# Shaping a nanobody against a Trm112 family protein

The starting design is a nanobody (VHH) that sits against a Trm112 family protein from Nitrosopumilus sp., touching it with all three CDR loops and some framework.

Target sequence: MKKKMMEILVCPIDKHFPLEIFESNSKKDLVIEGALYCSECSRFYPILEEIPILLPDELRDKKQDLAFLENNKKILPEKIVNNALPWHL

Starting nanobody: EVQLVESGGGLVQAGESLRLSCAASGSIEGIIEMGWYRQPPGKQREGVAAISPINRTYYAESVKGRFAISKANAKNTVYLQMNSLRPEDTAVYYCKVQQFPAEYWGQGTQVTVSS

The two are predicted to dock like this:
């Protein structure tokens, strides 16, 4: 995901702008892996293989999302890892 | 701008199968998601399945194991294979393409499952 996309990305649930970004793996202006966070609804959205996963709750994969949080828990803030919606560790 | 053409809806009996198709055309660069949503009678639109540009697939819990989403990149087409259909799957099914900041929707195709 190019960082410039932060200028246009909104929360898929409440359309809040801007989203917060936390980078786990990036190269210059390209985020390979990380998380987006909506401060209004407290949802996180993974960035996996450069693709932001901006899906409604019913299409989220709980097992994949919990594995993502486990793999990134040392880098991502506690508000995402331990407290975010739709689920956390 | 993206144009979406849906096909494959109809009337079937419970336990039967249908396959929906959605062909995308126009300015298709930068698509980050294609998927299917449905609106059951008297209910709000709900997500059914989505597929990413890297072929990660996502499903609503109610359709897991019965529905399969796939795509044919050469045709810019996404498919929804619907097996073991139930009366509660009755809805208008919409194709969606996400290409921030815009999203595009098909016209909808009716799927009716009789008992």

Every structure and binding change here comes from a computer prediction, not an experiment. Numbering runs sequentially along each chain, without an antibody scheme.

In CDR2, P53 and I54 lie against target I51, R56 forms a salt bridge with target E49 and a hydrogen bond with target Q64, and Y58 rests on target I53, L55 and L59. E33 in CDR1 meets target L55, while F100 in CDR3 covers target L9, V10 and L54. In the framework, Y37 touches target P56 and the G47 backbone hydrogen-bonds to target E58.

Substitutions are always in the nanobody. Each design is built on and compared with the parent sequence, the best so far.

## Design 1: E33K + P53E + Y58I + F100T

Q: What happens when these positions change together across the CDRs?

A: The predicted effect is strongly negative, and no reliable pose emerges. The original residues touch target L55, I51 and other nonpolar side chains. Adding charge and removing aromatic rings probably suits that surface poorly, but no single substitution can be blamed here.

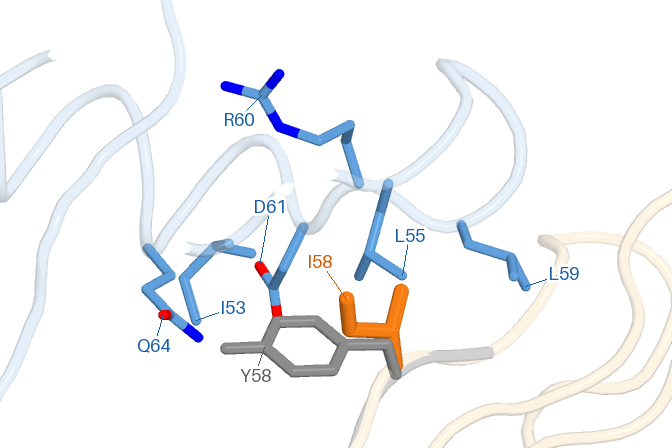
Y58I, laid onto the parent's pose, near target I53, L55 and L59, with the old side chain gray, the new one orange and target residues blue. Only one of the repeated predictions is pictured each time, with dashes for its possible hydrogen bonds; the discussion ignores those that don't recur across predictions.

## Design 2: Y59Q

Q: How does glutamine fare at this CDR2 position?

A: The predicted effect is neutral. Like tyrosine, it only grazes target E58 and L59, suggesting a peripheral role. Neighbouring Y58 gains contact with target D61, to no evident benefit.

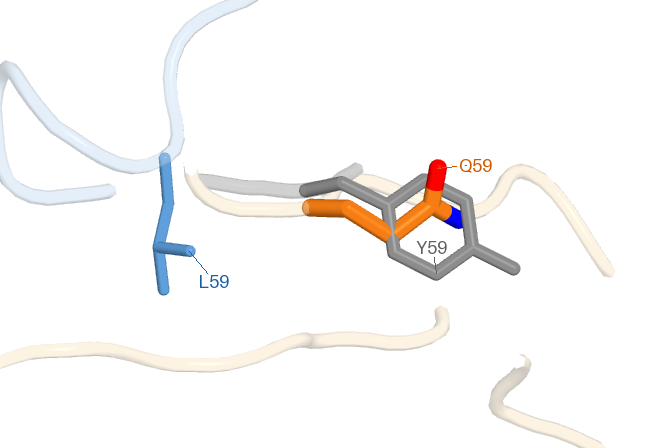
Y59Q beside target L59.

## Design 3: Y58I

Q: What does this substitution do alone?

A: It has a large negative predicted effect. Tyrosine spans target I53, L55 and L59, whereas the isoleucine variant cannot be placed with confidence. A short, branched side chain probably cannot replace the broad ring, and this alone could account for design 1.

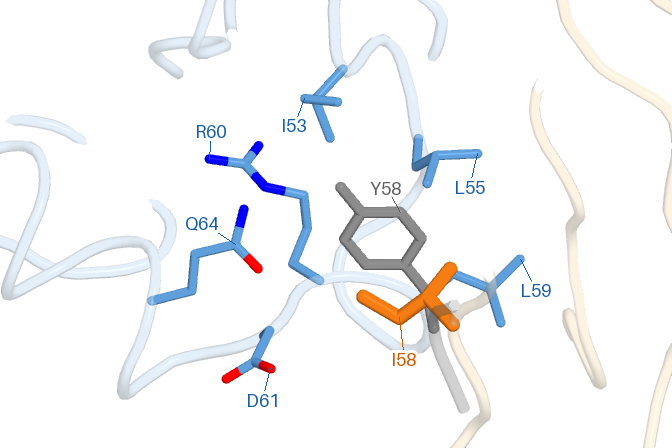
Y58I near target I53, L55, L59 and Q64.

## Design 4: Y59N + F100M

Q: What follows from replacing these aromatic residues?

A: The prediction is essentially unchanged. N59 remains at the margin, and flexible, nonpolar M100 covers target L9, V10 and L54 as phenylalanine does. That patch apparently needs no ring.

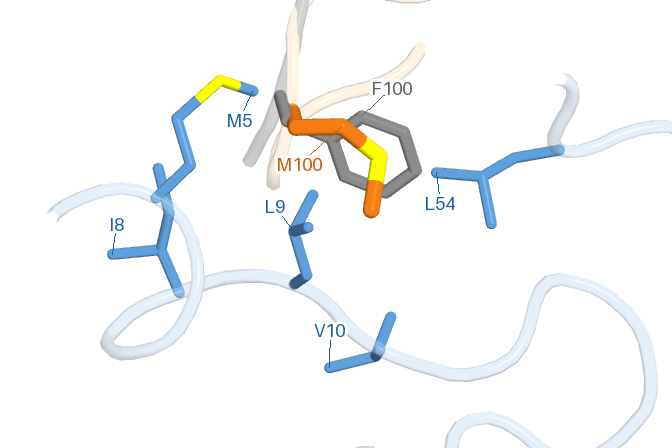
F100M among target L9, V10 and L54.

## Design 5: E33I + F100V

Q: How do branched side chains fare in CDR1 and CDR3?

A: Together, their predicted effect is neutral. I33 only brushes target L55 and its neighbours, while V100 shifts to target M5, I8 and L9. Nanobody I32 and A50 gain packing, but the R56 salt bridge and other contacts disappear, so gains and losses may cancel.

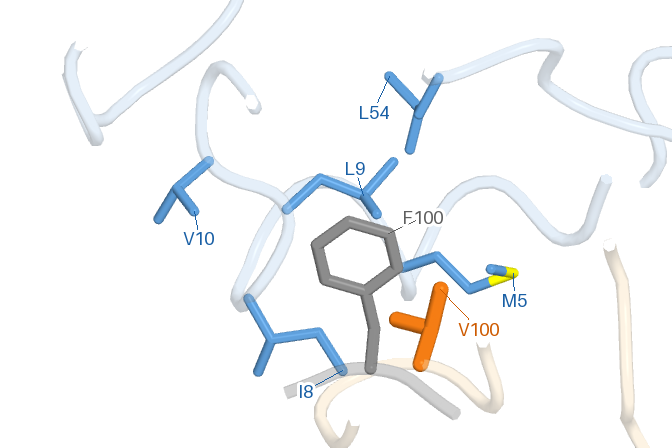
F100V near target M5, I8, L9, V10 and L54.

## Design 6: E33I + S52T

Q: What if E33I comes with a CDR2 substitution?

A: The predicted effect is positive. I33 replaces an acidic side chain against target L55, and T52 reaches target I51, where serine has no steady contact. Nanobody A50 also meets target L55. A better nonpolar fit is plausible, though neither substitution is tested alone. This becomes the parent sequence.

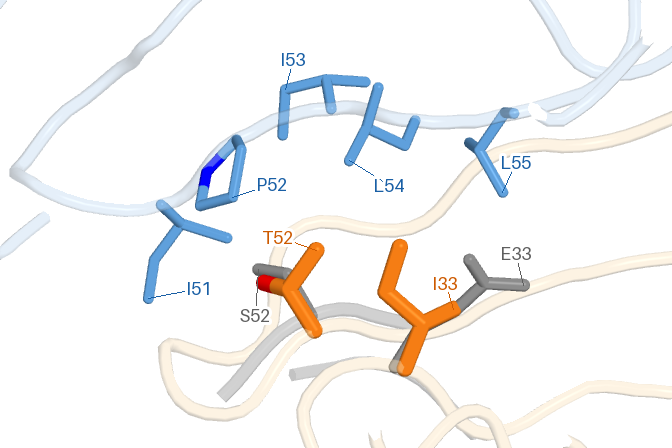
E33I + S52T near target I51 and L55.

## Design 7: F100V

Q: What does valine do alone in CDR3?

A: Its predicted effect is neutral. Position 100 exchanges target L9 and L54 for target M5, I8 and L9, apparently an equivalent nonpolar surface. Nanobody K64 gains a salt bridge to target D61, while Y58 loses the parent's hydrogen bond to target Q64.

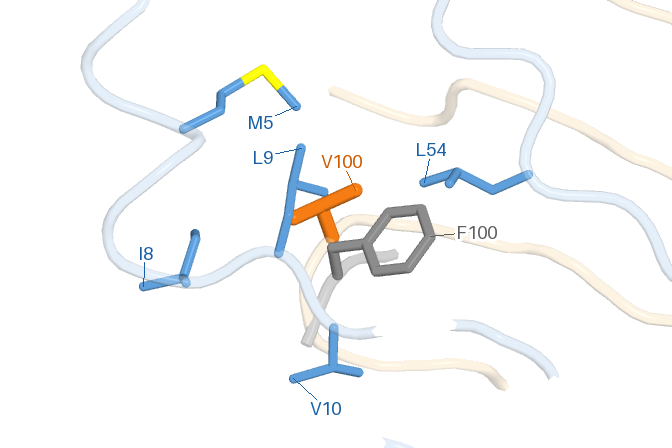
F100V beside target M5, I8, L9 and L54.

## Design 8: Y58H + F100L

Q: How do histidine and leucine compare with the parent's residues?

A: The predicted effect is negative. L100 keeps target L9 and L54. H58 retains target L55 and hydrogen-bonds to the backbone of target L59, but gives up target I53, D61 and Q64. Since position 100 tolerates other nonpolar residues, the smaller, more polar ring at 58 is the likelier cause.

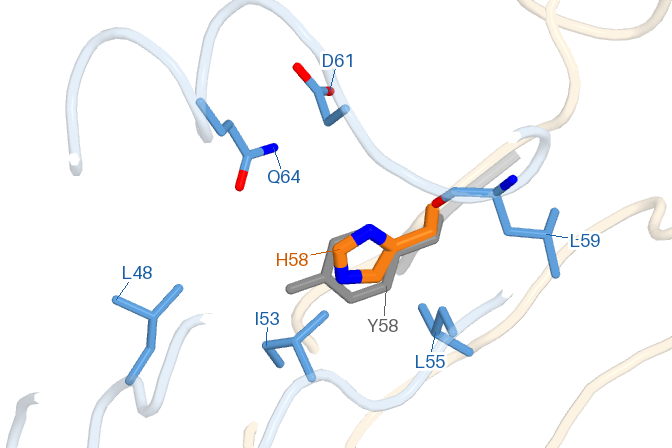
Y58H near target I53, L55, L59 and Q64.

## Design 9: I54T

Q: What does a hydroxyl group do at this CDR2 position?

A: The predicted effect is positive. Isoleucine simply presses against target E49, while threonine also hydrogen-bonds to it. A polar side chain probably suits this acidic neighbour better. Nanobody T57 gains a backbone hydrogen bond to target Q64 as Y58 loses its own, and nanobody K64 pairs with target D61. This becomes the parent sequence.

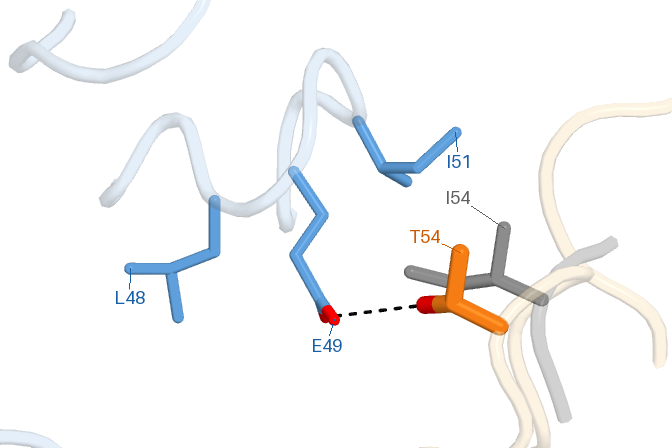
I54T beside target L48, E49 and I51.

## Design 10: A50V + R56N + Y58F + F100W

Q: What comes of these CDR2 and CDR3 substitutions?

A: The net predicted effect is neutral. V50 still touches target L55, and F58 keeps tyrosine's packing partners, suggesting that the ring matters more than its hydroxyl. N56 retains the bond to target Q64 but loses target L48 and the salt bridge. W100 adds target P52, and nanobody I31 gains contacts, perhaps compensating.

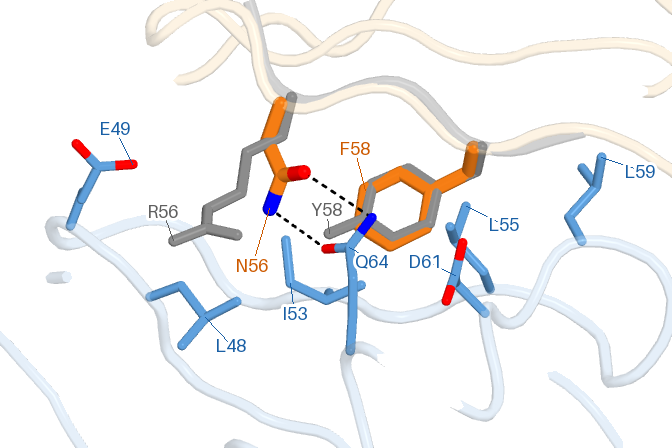
Y58F + R56N near target E49, I53, L55 and Q64.

## Design 11: A50W

Q: What happens when tryptophan replaces this CDR2 alanine?

A: The predicted effect is strongly negative. Both residues touch target L55, but the G47 backbone bond to target E58 disappears. Given that valine is tolerated in design 10, the much bulkier ring probably crowds the interface.

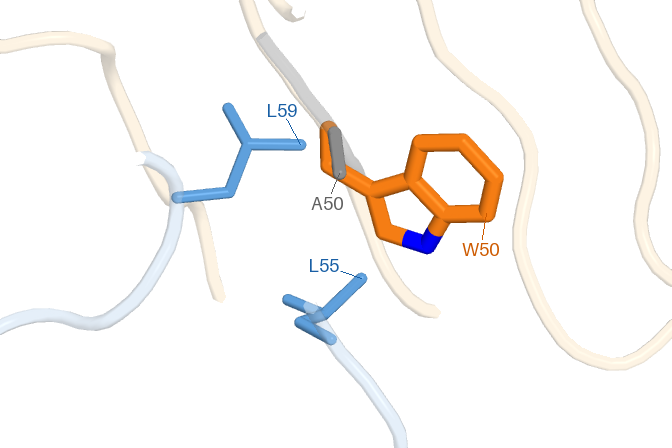
A50W near target L55 and L59.

## Design 12: T54K

Q: How does a positive charge fare here?

A: The predicted effect is neutral. Lysine lies against target E49 without a salt bridge or threonine's hydrogen bond, and T57 loses its bond to target Q64. Those bonds therefore seem dispensable, and general polarity may better explain design 9.

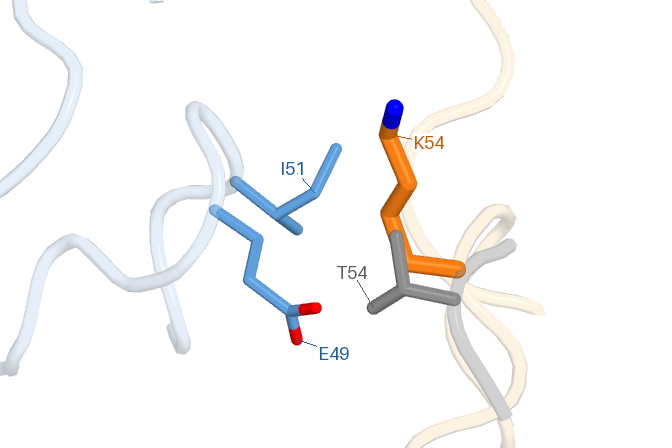
T54K beside target E49 and I51.

## Design 13: I33V + A50W + R56K + P101K

Q: What does A50W do in this company?

A: A strongly negative effect is predicted, with no trustworthy pose. In the parent, I33 and A50 touch target L55, R56 pairs with target E49, and P101 meets target I8. A50W could explain the loss by itself, leaving the other substitutions unresolved.

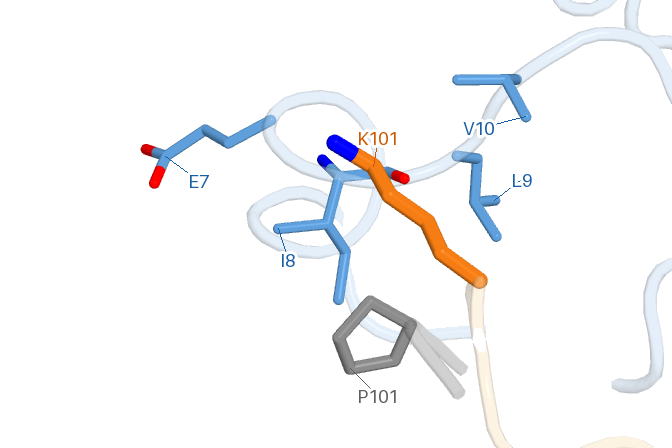
P101K near target E7, I8 and L9.

## Design 14: R56N + Y58W + Y59Q + P101W

Q: How does this mix of amides and tryptophans fare?

A: Its predicted effect is negative. N56 hydrogen-bonds to target E49 but loses the salt bridge and target L48 and Q64. W58 keeps target I53 and L55 while trading D61 for L59 and R60. Q59 stays marginal, and W101 touches target I8 as proline does. The larger rings may shift the fit, but the cause is not isolated.

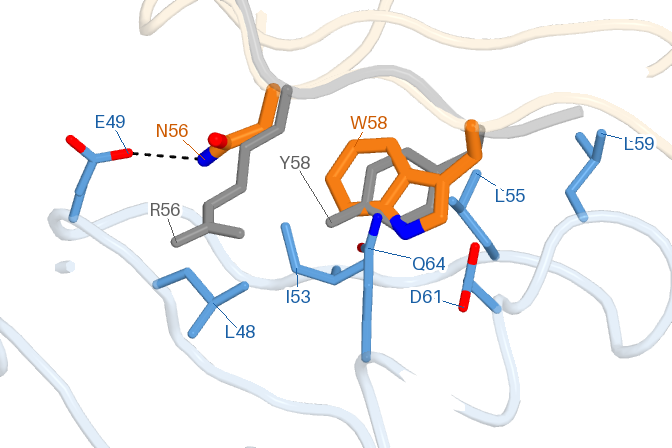
Y58W + R56N near target E49, I53, L55 and L59.

## Design 15: Y59F

Q: What does removing this hydroxyl do?

A: The predicted effect is neutral. Either ring only skims target E58 and L59, consistent with the tolerance for glutamine and asparagine here.

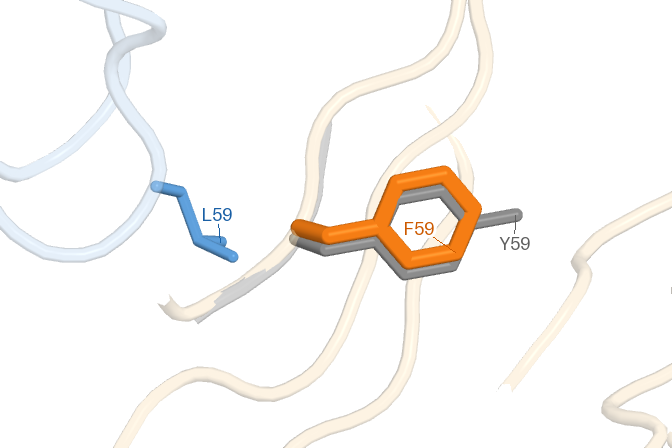
Y59F beside target L59.

## Design 16: E29D + I32F + P53V + P101G

Q: What results from these substitutions across the CDRs?

A: The predicted effect is positive. F32 extends position 32's contact from target P52 to I51 and L54 as well, and V53 keeps target I51. Position 29 still has no steady contact, while G101 largely releases target I8. Nanobody Q98 gains a hydrogen bond to the backbone of target L54, although T57 and K64 lose their polar contacts. Broader packing by F32 is a plausible contributor, but is not isolated. This becomes the parent sequence.

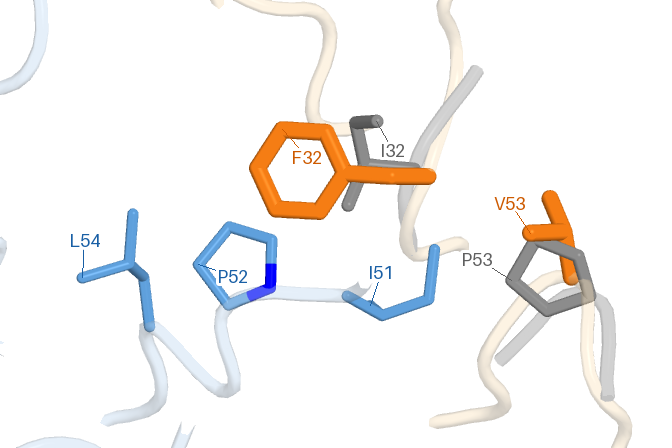
I32F + P53V beside target I51, P52 and L54.

## Design 17: F32Y + A50G + T54N + Y58I

Q: How does the parent respond to these CDR1 and CDR2 substitutions?

A: The predicted effect is large and negative. Y32 loses target L54, G50 loses target L55, and N54 only grazes target E49 and I51. I58 reaches just target L59, abandoning tyrosine's partners. Design 3 makes Y58I the leading suspect, though the others may contribute.

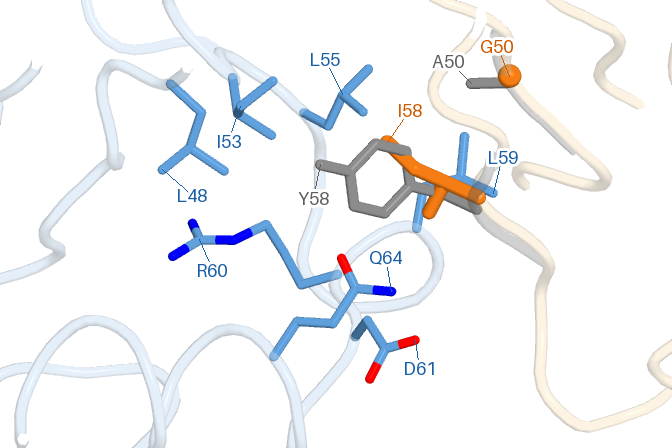
Y58I + A50G near target I53, L55 and L59.

## What this target wants from a binder

The best is design 16, carrying E29D + I32F + E33I + S52T + P53V + I54T + P101G. Its modelled interface is confident, and its predicted improvement over the start is large.

Final nanobody: EVQLVESGGGLVQAGESLRLSCAASGSIDGIFIMGWYRQPPGKQREGVAAITVTNRTYYAESVKGRFAISKANAKNTVYLQMNSLRPEDTAVYYCKVQQFGAEYWGQGTQVTVSS

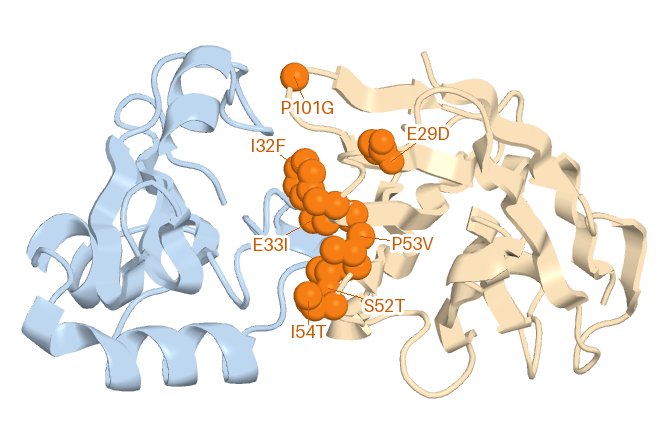
The final complex, with the target pale blue, the nanobody pale orange and side chains that differ from the start as orange spheres.

The predictions favor nonpolar coverage of the target loop from I51 to L55. Nanobody F32, I33, T52 and V53 supply it, together with a small residue at 50 and tyrosine, or probably phenylalanine, at 58.

Beside target E49, they favor a polar residue at 54, either threonine or lysine. R56 adds a salt bridge, though it is replaceable in at least one combination. The backbones of target E58 and L54's neighbourhood are not the whole story of polar contact: side chains of Q98 and R56 bond to the target L54 backbone and target Q64, respectively, while the G47 backbone bonds to target E58. Position 100 accepts varied nonpolar side chains near target M5 and L9, and position 59 is permissive.

The clearest substitutions to avoid are Y58I and A50W, each strongly negative alone in the predictions. Histidine and tryptophan at 58 also look unfavorable, though they are tested only in combinations.